# Fitting a nanobody to the pocket of a peptidylprolyl isomerase

A tryptophan on a short helix is the most distinctive residue of the site considered here, an aromatic pocket bordered by strands and loops. The target is a peptidylprolyl isomerase, an enzyme that interconverts the cis and trans forms of peptide bonds preceding proline, and the binder is a nanobody. All structures and effects on binding are computed, so they are presumably reasonable estimates but not measurements.

Target sequence: MTVTVETLQAGDGQNFPKKGDTVSMHYVGTLLNGNKFDSSRDRGQPFQTKIGVGQVIKGWDEGVPQLSLGQKAKLTCTPDYAYGSRAMGNIIPANSTLIFEVELLKIN

Starting nanobody: QLQLVESGGGLVQAGGSMRLSCAASRNIDGYFMGWHRQAPGKQRELVAKIYLGRIDYADSVKGRFTISRDNTKNTVYLQMNSLKVEDTAVYYCAALQIGKIATYWGQGTQVTVSS

Predicted complex (target, then binder):
Amino acid sequence: MTVTVETLQAGDGQNFPKKGDTVSMHYVGTLLNGNKFDSSRDRGQPFQTKIGVGQVIKGWDEGVPQLSLGQKAKLTCTPDYAYGSRAMGNIIPANSTLIFEVELLKIN
Amino acid sequence: QLQLVESGGGLVQAGGSMRLSCAASRNIDGYFMGWHRQAPGKQRELVAKIYLGRIDYADSVKGRFTISRDNTKNTVYLQMNSLKVEDTAVYYCAALQIGKIATYWGQGTQVTVSS
């Protein structure tokens, strides 16, 4: 059970988030069946969080630090690295693998 | 930090109606917003939640309660109709951003339904 990181567009290859950094990113989240459940791009508002400190799902805490500034990547998060047995309303079923297309926009 | 303040609770007769409001301190677009309640001696339970127009209700309130949101005012509402004594509880507003783990909670507002 883990997060898989697949590069879609290279970043700068030099600036990676460190534990405790604040990152700004866009994401598009889909289920394994392809259904989109969320998109920060549709809202036009980047997501911002401290990374590596347990504020976000484990797949983001472990996956996002692998991206360099400007990188787009597909993060595939098994349930243990996402919301596990917890369903998120009627949009993310319990025990879902979640796929996030992430673009790292800013570090600090 | 997101802050949530509930209002609109109070005393109402069974069969009556009441509308709760939850004001957020900043933009709630991108948040799961919801209402939970805790009756005396019971655990807090989900009442309703809303995300991007998708709504889910507890079976016990379906057809009687309606959740809605106004993102321009950063406010979530719970319209409660056909109230029953069993609806008596402290009602809490909750917010969770997709990606995040921790839920933000308000202080709660008391709803008391008298027979």
């Amino acid at each position: 059970m883990t997060v898989t990181v697949e590069t879609l567009q290279a970043g700068d290859g030099q600036n990676f988030p460190k534990k405790g950094d604040t990152v700004s990113m866009h994401y598009v989240g889909t289920l394994l069946n392809g259904n989109k459940f969320d998109s920060s791009r549709d809202r036009g508002q980047p997501f911002q969080t401290k990374i590596g400190v347990g504020q976000v799902i484990k797949g983001w805490d472990e996956g996002v630090p692998q991206l360099s500034l400007g990188q787009k990547a597909k993060l595939t998060c098994t349930p243990d690295y996402a919301y596990g047995s917890r369903a998120m309303g009627n949009i993310i079923p319990a025990n879902s693998t979640l796929i996030f297309e992430v673009e790292l926009l800013k570090i600090n | 930090q997101l802050q949530l303040v509930e209002s609109g609770g109070g005393l109402v007769q069974a069969g009556g109606s009441m509308r709760l409001s939850c004001a957020a301190s900043r933009n709630i677009d991108g948040y799961f917003m919801g209402w939970h309640r805790q009756a005396p001696g019971k655990q807090r339970e989900l009442v309703a939640k809303i995300y991007l127009g998708r709504i889910d209700y507890a079976d016990s309130v379906k057809g009687r309660f309606t959740i809605s949101r106004d993102n321009t005012k950063n406010t979530v509402y719970l319209q409660m109709n056909s109230l029953k004594v069993e609806d008596t509880a402290v009602y809490y507003c909750a917010a969770l951003q997709i990606g995040k783990i921790a839920t933000y909670w308000g202080q709660g507002t008391q709803v008391t339904v008298s027979s």

Numbering is sequential along each chain and follows no antibody scheme. In the starting model, the binder's CDR3 lies in the pocket containing target W60, where the backbone of binder G99 hydrogen-bonds to target I57 and Y83. CDR1 and CDR2 meet the rim, at target D38, R43 and the loop from M88 to I91. Each mutant is made from, and compared with, the best design so far, called the reference.

## 1. Y51L, I98V and T103D

This mutant ranks better than the starting design and becomes the reference. In CDR2, L51 gives up the tyrosine's hydrogen bond to target D38 and lies against target F37 and I91. In CDR3, V98 keeps target D38 and adds Y27, while D103 forms a salt bridge with target R86 where threonine had no stable partner. Both nonpolar fit and charge pairing may help, but their contributions cannot be separated.

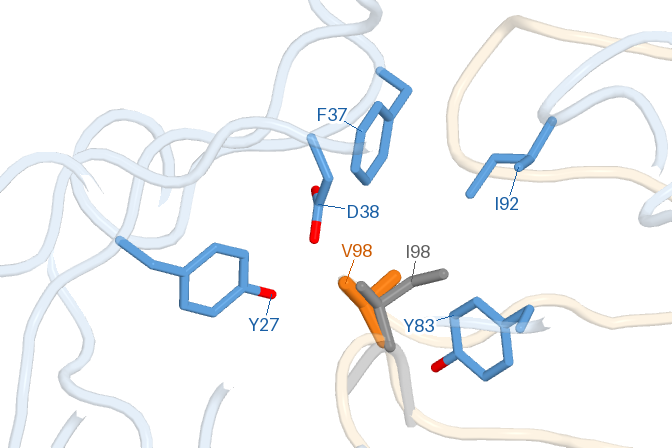
Binder change I98V, with the old side chain in gray, the new one in orange, and target residues including Y27, F37 and D38 in blue. Here and below, any dashes link polar atoms that lie close in one sampled model; a bond that most other predictions lack is treated as absent in the text.

## 2. Q97M

Predicted affinity falls with Q97M in CDR3. Glutamine and methionine both rest against target F47, so the more hydrophobic side chain finds no new partner. The contacts do not explain the loss.

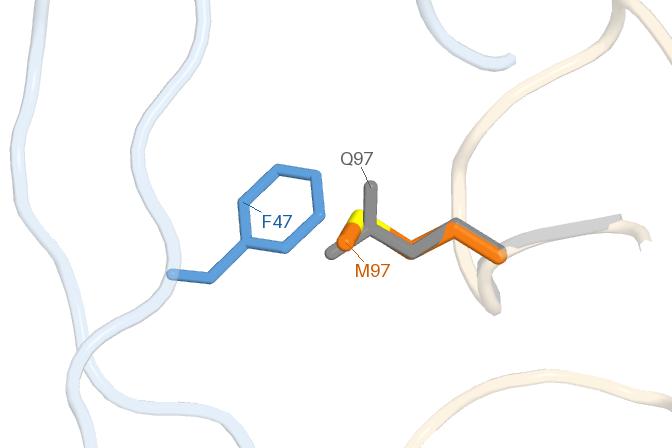
Binder change Q97M beside target F47.

## 3. D56Y

The CDR2 change D56Y is a predicted gain and is carried forward. Aspartate touches target G89 and hydrogen-bonds to N90, whereas tyrosine lies against target G89 and I91. Binder F32 also gains contact with target Y83. Covering this loop with a ring may be worth more than polar bonds that compete with water.

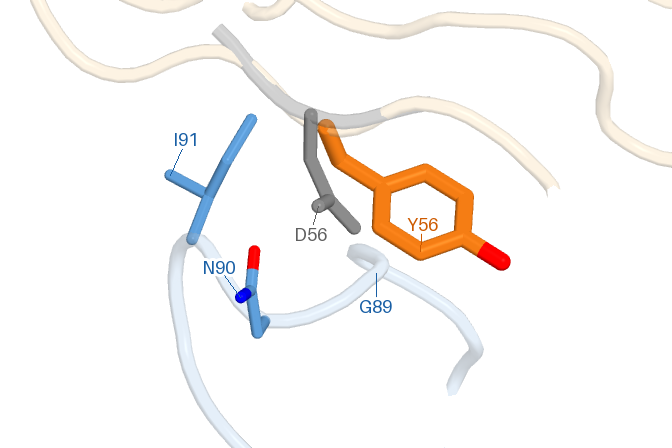
Binder change D56Y with target G89, N90 and I91.

## 4. L51I, R54A and I101V

Together these changes rank worse. In CDR2, I51 trades target F37 for D38, and A54 loses arginine's contact with target F37 and its hydrogen bond to the K36 backbone. In CDR3, V101 makes a backbone hydrogen bond to target Q55 instead of R86. Uncovering F37 is a plausible cost, although no change is isolated.

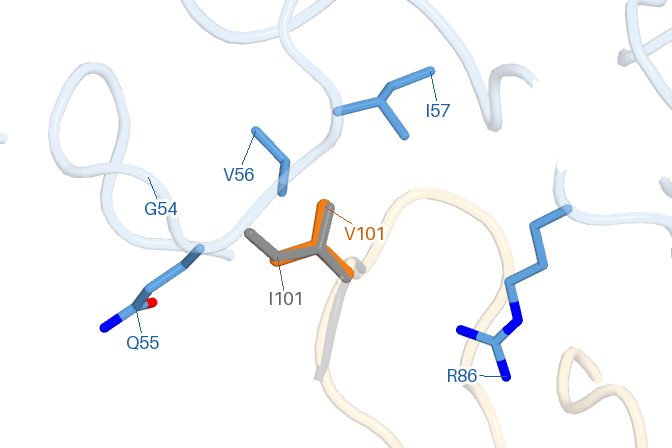
Binder change I101V with target Q55, V56, I57 and R86.

## 5. G30S, L51I and I101Y

The calculation strongly disfavors this combination and cannot place it reliably on the target. In the reference, G30 of CDR1 only grazes target Y27, D38 and R43, binder L51 covers target F37 and I91, and binder I101 sits against target V56 and I57. Tyrosine might crowd that last patch, but any of the changes could be responsible.

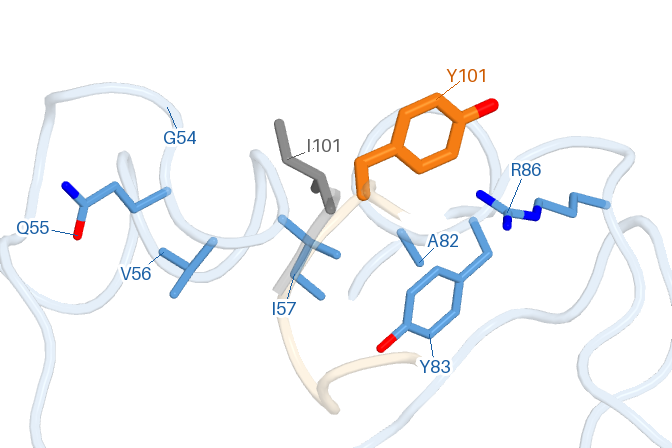
Binder change I101Y with target residues including V56, I57, Y83 and R86.

## 6. F32L, R54Y and G99H

This mutant is predicted to bind far worse, and its pose is uncertain. It alters all three loops, removing the CDR1 ring that meets target Y83, M88, I91 and I92, replacing the CDR2 arginine beside target F37, and adding a side chain where CDR3 bonds to target I57 and Y83. The loss cannot be assigned among them.

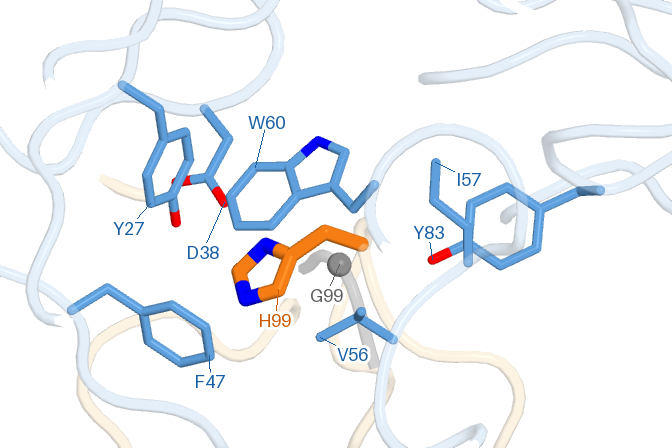
Binder change G99H among target Y27, F47, I57, W60 and Y83.

## 7. Y56L

A large predicted loss follows Y56L. Leucine keeps target G89 but touches M88 in place of I91. Nearby, binder K49 loses target M88, and binder R54 loses target K36 and F37. Hydrophobicity alone seems insufficient here, and the flat tyrosine ring may help position the rest of CDR2.

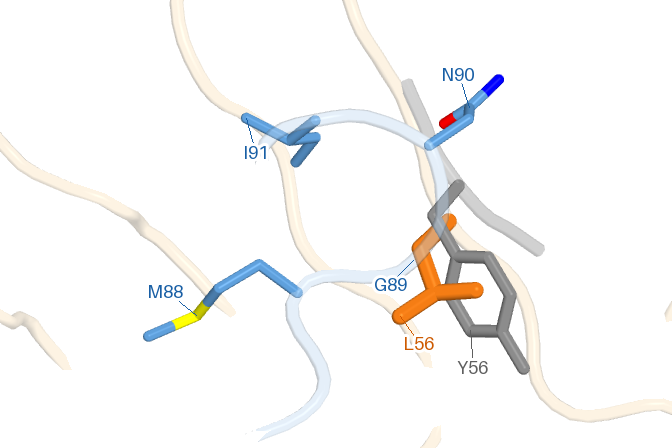
Binder change Y56L along target M88, G89, N90 and I91.

## 8. F32W

With F32W in CDR1, the design ranks far worse. Tryptophan retains target M88, I91 and I92 but loses Y83. Binder L51 moves from target F37 and I91 to D38, while binder K49 leaves target I91 and approaches the like charge of R86. The larger ring appears to disturb its neighbours.

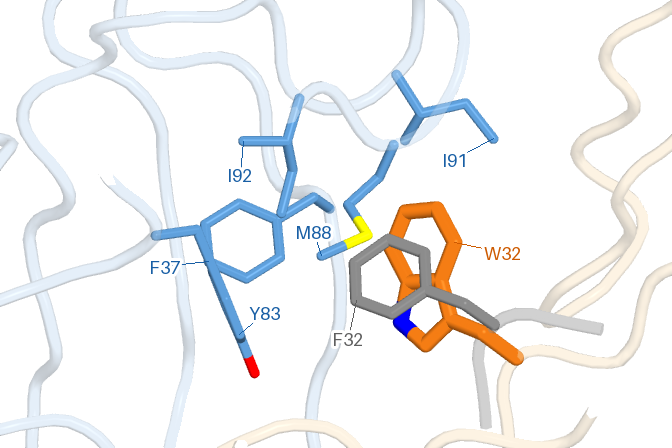
Binder change F32W with target F37, Y83, M88, I91 and I92.

## 9. G99W

Predicted affinity falls sharply with G99W, and no dependable complex emerges. Glycine brings the CDR3 backbone close enough to bond with target I57 and Y83. A bulky indole probably cannot be accommodated in that arrangement, even in an aromatic pocket.

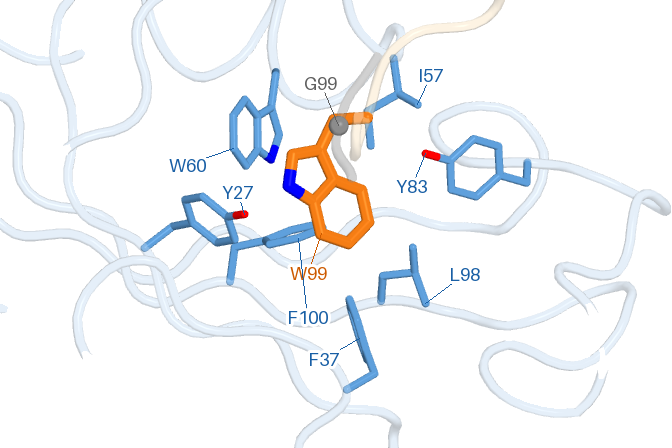
Binder change G99W among target Y27, F37, I57, W60 and Y83.

## 10. Y56F, L96D and I101V

These changes are strongly disfavored by the calculation, which leaves the binding geometry unresolved. F56 lacks the tyrosine hydroxyl, and V101 shortens the side chain facing target V56 and I57. In CDR3, D96 puts a charge where leucine meets target Y83 and M88. Burying a carboxylate could be costly, but this change is not tested alone.

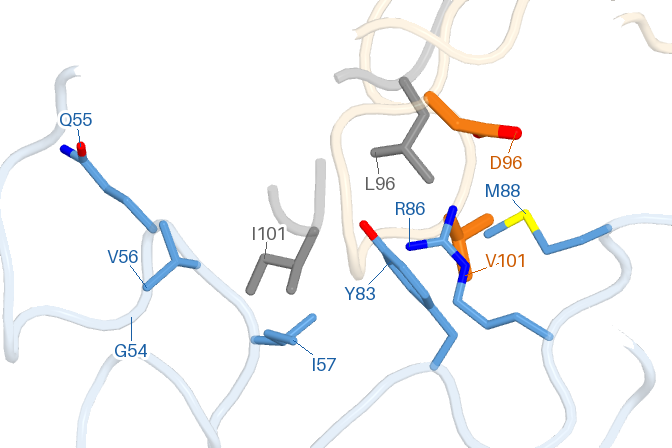
Binder changes I101V and L96D, laid onto the reference pose, with target V56, I57, Y83, R86 and M88.

## 11. L52H

The CDR2 mutant L52H is predicted to bind better and becomes the reference. Leucine only brushes target F37 and D38, whereas histidine rests against D38 and hydrogen-bonds to it. Binder D29 also gains a salt bridge with target R43. A hydrogen-bond donor plausibly suits this acidic part of the rim better than a hydrocarbon does.

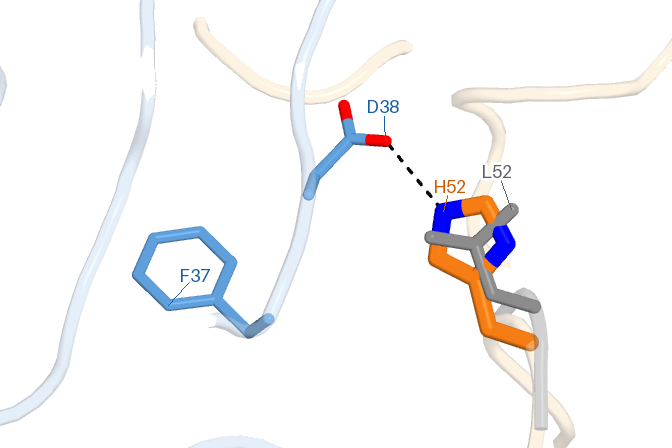
Binder change L52H beside target F37 and D38.

## 12. V98I

Restoring the original isoleucine through V98I ranks worse. It keeps target Y27 and D38 and adds F37, but binder F32 loses target Y83. The extra carbon may shift the packing unfavorably, which suggests that valine contributes to the gain in mutant 1.

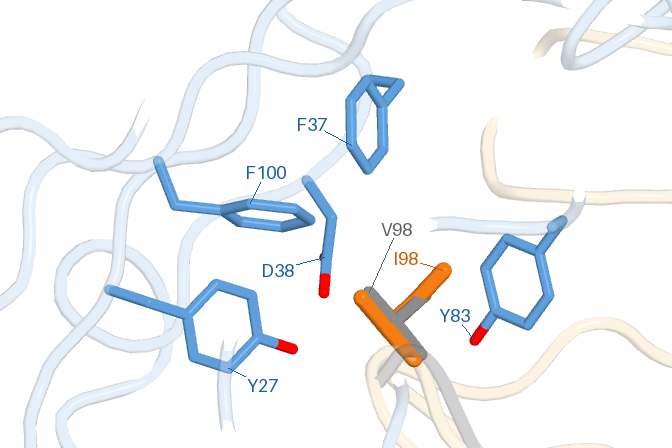
Binder change V98I with target Y27, F37, D38 and Y83.

## 13. F32W

Repeated on the reference that now carries H52, F32W again gives a large predicted loss. This time tryptophan keeps all of phenylalanine's target partners, including Y83, and adds F37. The contacts therefore do not account for the result, though strain from the larger ring would fit both F32W mutants.

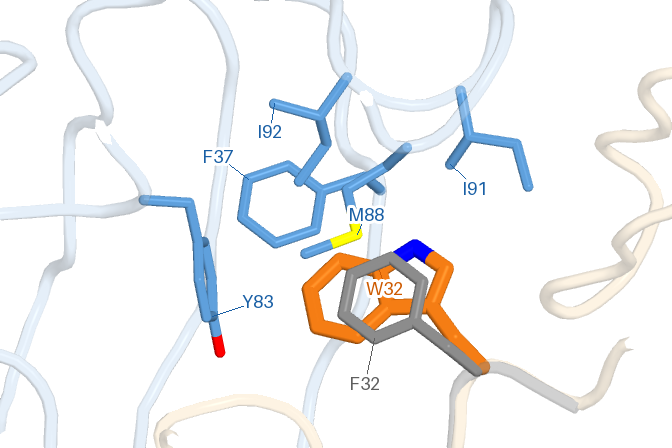
Binder change F32W amid target F37, Y83, M88, I91 and I92.

## 14. G99I

G99I ranks far worse, and the model finds no trustworthy placement. Isoleucine branches immediately beside the backbone, so it may obstruct the close approach to target I57 and Y83 or prevent a loop conformation that glycine allows.

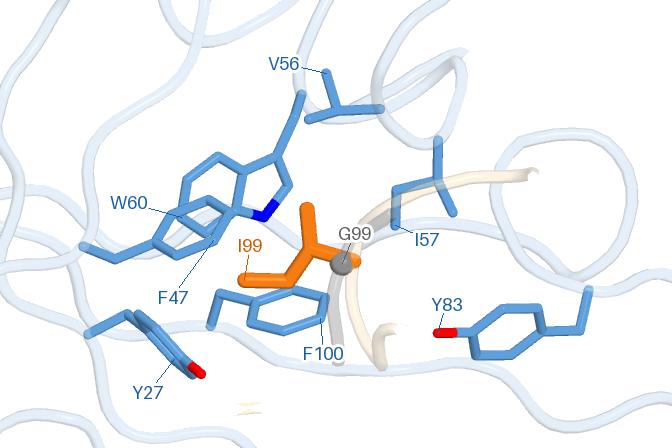
Binder change G99I among target Y27, F47, I57, W60 and Y83.

## 15. R54K

Predicted affinity is essentially unchanged by R54K, and the reference keeps arginine. Lysine maintains the contact with target I91 but loses F37. Either long, positively charged side chain appears adequate, so reaching F37 from this position seems dispensable.

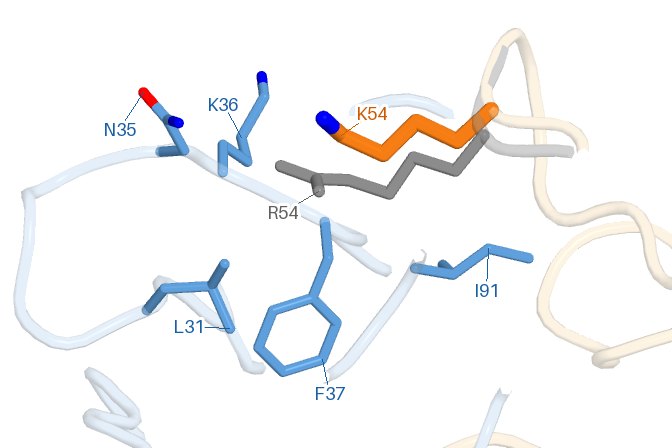
Binder change R54K near target K36, F37 and I91.

## 16. L51D, I55M and K100V

This combination is predicted to bind far worse. In CDR2, D51 loses leucine's contacts with target F37 and I91, and M55 loses a marginal contact with I91. In CDR3, V100 keeps target F47 and the backbone bond to Y83, but gives up target V56 and the hydrogen bond to T49.

Binder D29 also parts from target R43, and binder F32 from target Y83. New contacts by binder F32 and V98 evidently do not compensate. A charge at a nonpolar patch and the loss of lysine's reach are both plausible causes.

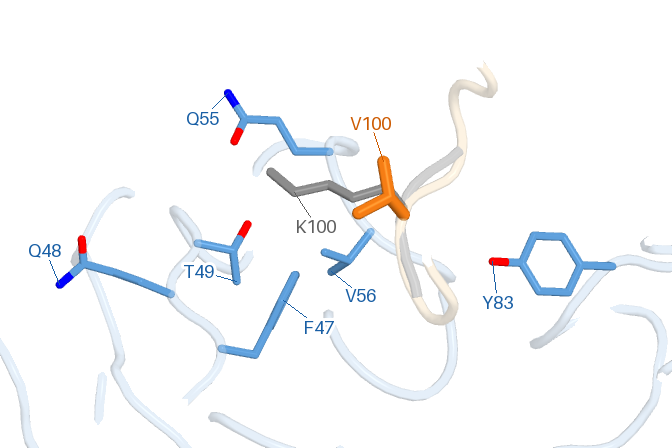
Binder change K100V with target F47, T49, V56 and Y83.

## 17. G99H

On its own, G99H produces a large predicted loss. Histidine preserves the backbone bonds to target I57 and Y83 and reaches target Y27, F47 and W60. However, binder D29 loses its salt bridge with target R43, and binder F32 loses target Y83. Filling the pocket from here seems to unsettle the rim.

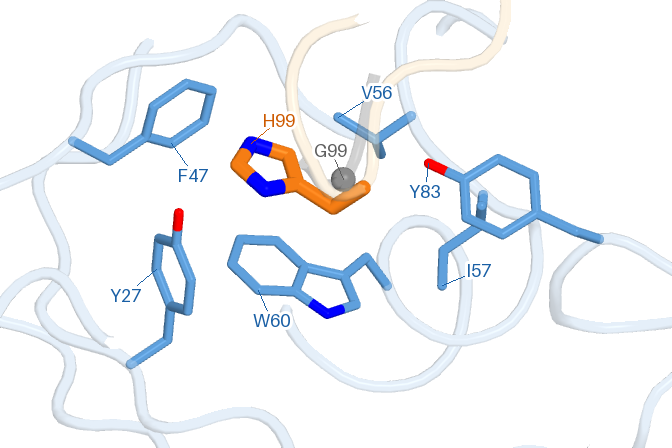
Binder change G99H with target Y27, F47, V56, I57, W60 and Y83.

## 18. G99M

The calculation disfavors G99M, though less severely than the other replacements of this glycine. Methionine keeps the backbone bonds and contacts target Y27, F47, I57, W60 and F100. Meanwhile binder F32 loses target Y83, and binder R54 loses target F37. A flexible, unbranched chain is probably easier to accommodate, yet still appears to compromise the surrounding fit.

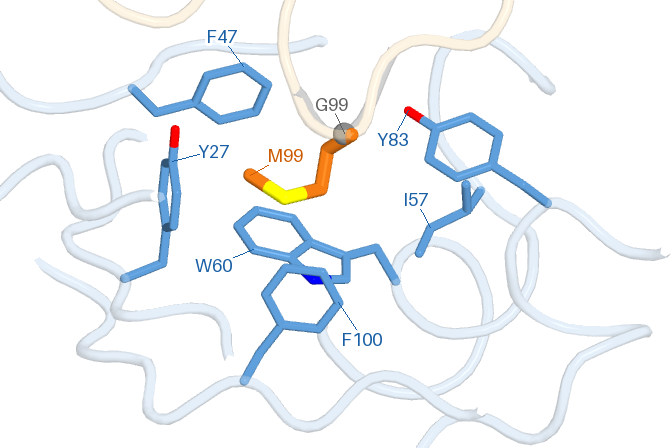
Binder change G99M among target Y27, F47, I57, W60, Y83 and F100.

## The resulting design and the target's preferences

The best design is mutant 11, which carries Y51L, L52H, D56Y, I98V and T103D. It ranks far better than the starting nanobody, and its interface is predicted with confidence.

Final nanobody: QLQLVESGGGLVQAGGSMRLSCAASRNIDGYFMGWHRQAPGKQRELVAKILHGRIYYADSVKGRFTISRDNTKNTVYLQMNSLKVEDTAVYYCAALQVGKIADYWGQGTQVTVSS

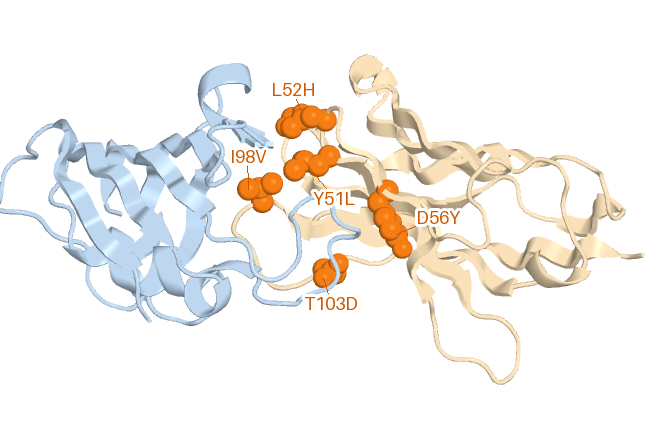
The whole final complex, with the target in pale blue, the binder in pale orange and the side chains that differ from the start as orange spheres.

In the pocket, the predictions favor recognition through the binder's backbone, with G99, K100 and I101 hydrogen-bonding to target Q55, I57, Y83 and R86. Glycine is preferred at binder position 99 over every replacement tried, and valine over isoleucine at 98.

Around the pocket, they favor closely sized nonpolar groups: phenylalanine at binder position 32 against target Y83, M88, I91 and I92, and tyrosine at 56 over target G89. Binder L51 and L96 complete this surface, although their support comes only from combined changes. At the charged parts of the rim, the favored design pairs binder H52 with target D38, binder D29 with target R43, and binder D103 with target R86. Binder position 54 accepts arginine or lysine.

The predictions argue against a side chain at binder position 99, tryptophan at 32, leucine at 56 and methionine at 97, and more tentatively against aspartate at 51 or 96. Added contacts are a poor guide by themselves, since larger residues at 32, 98 and 99 can touch more of the target and still rank worse.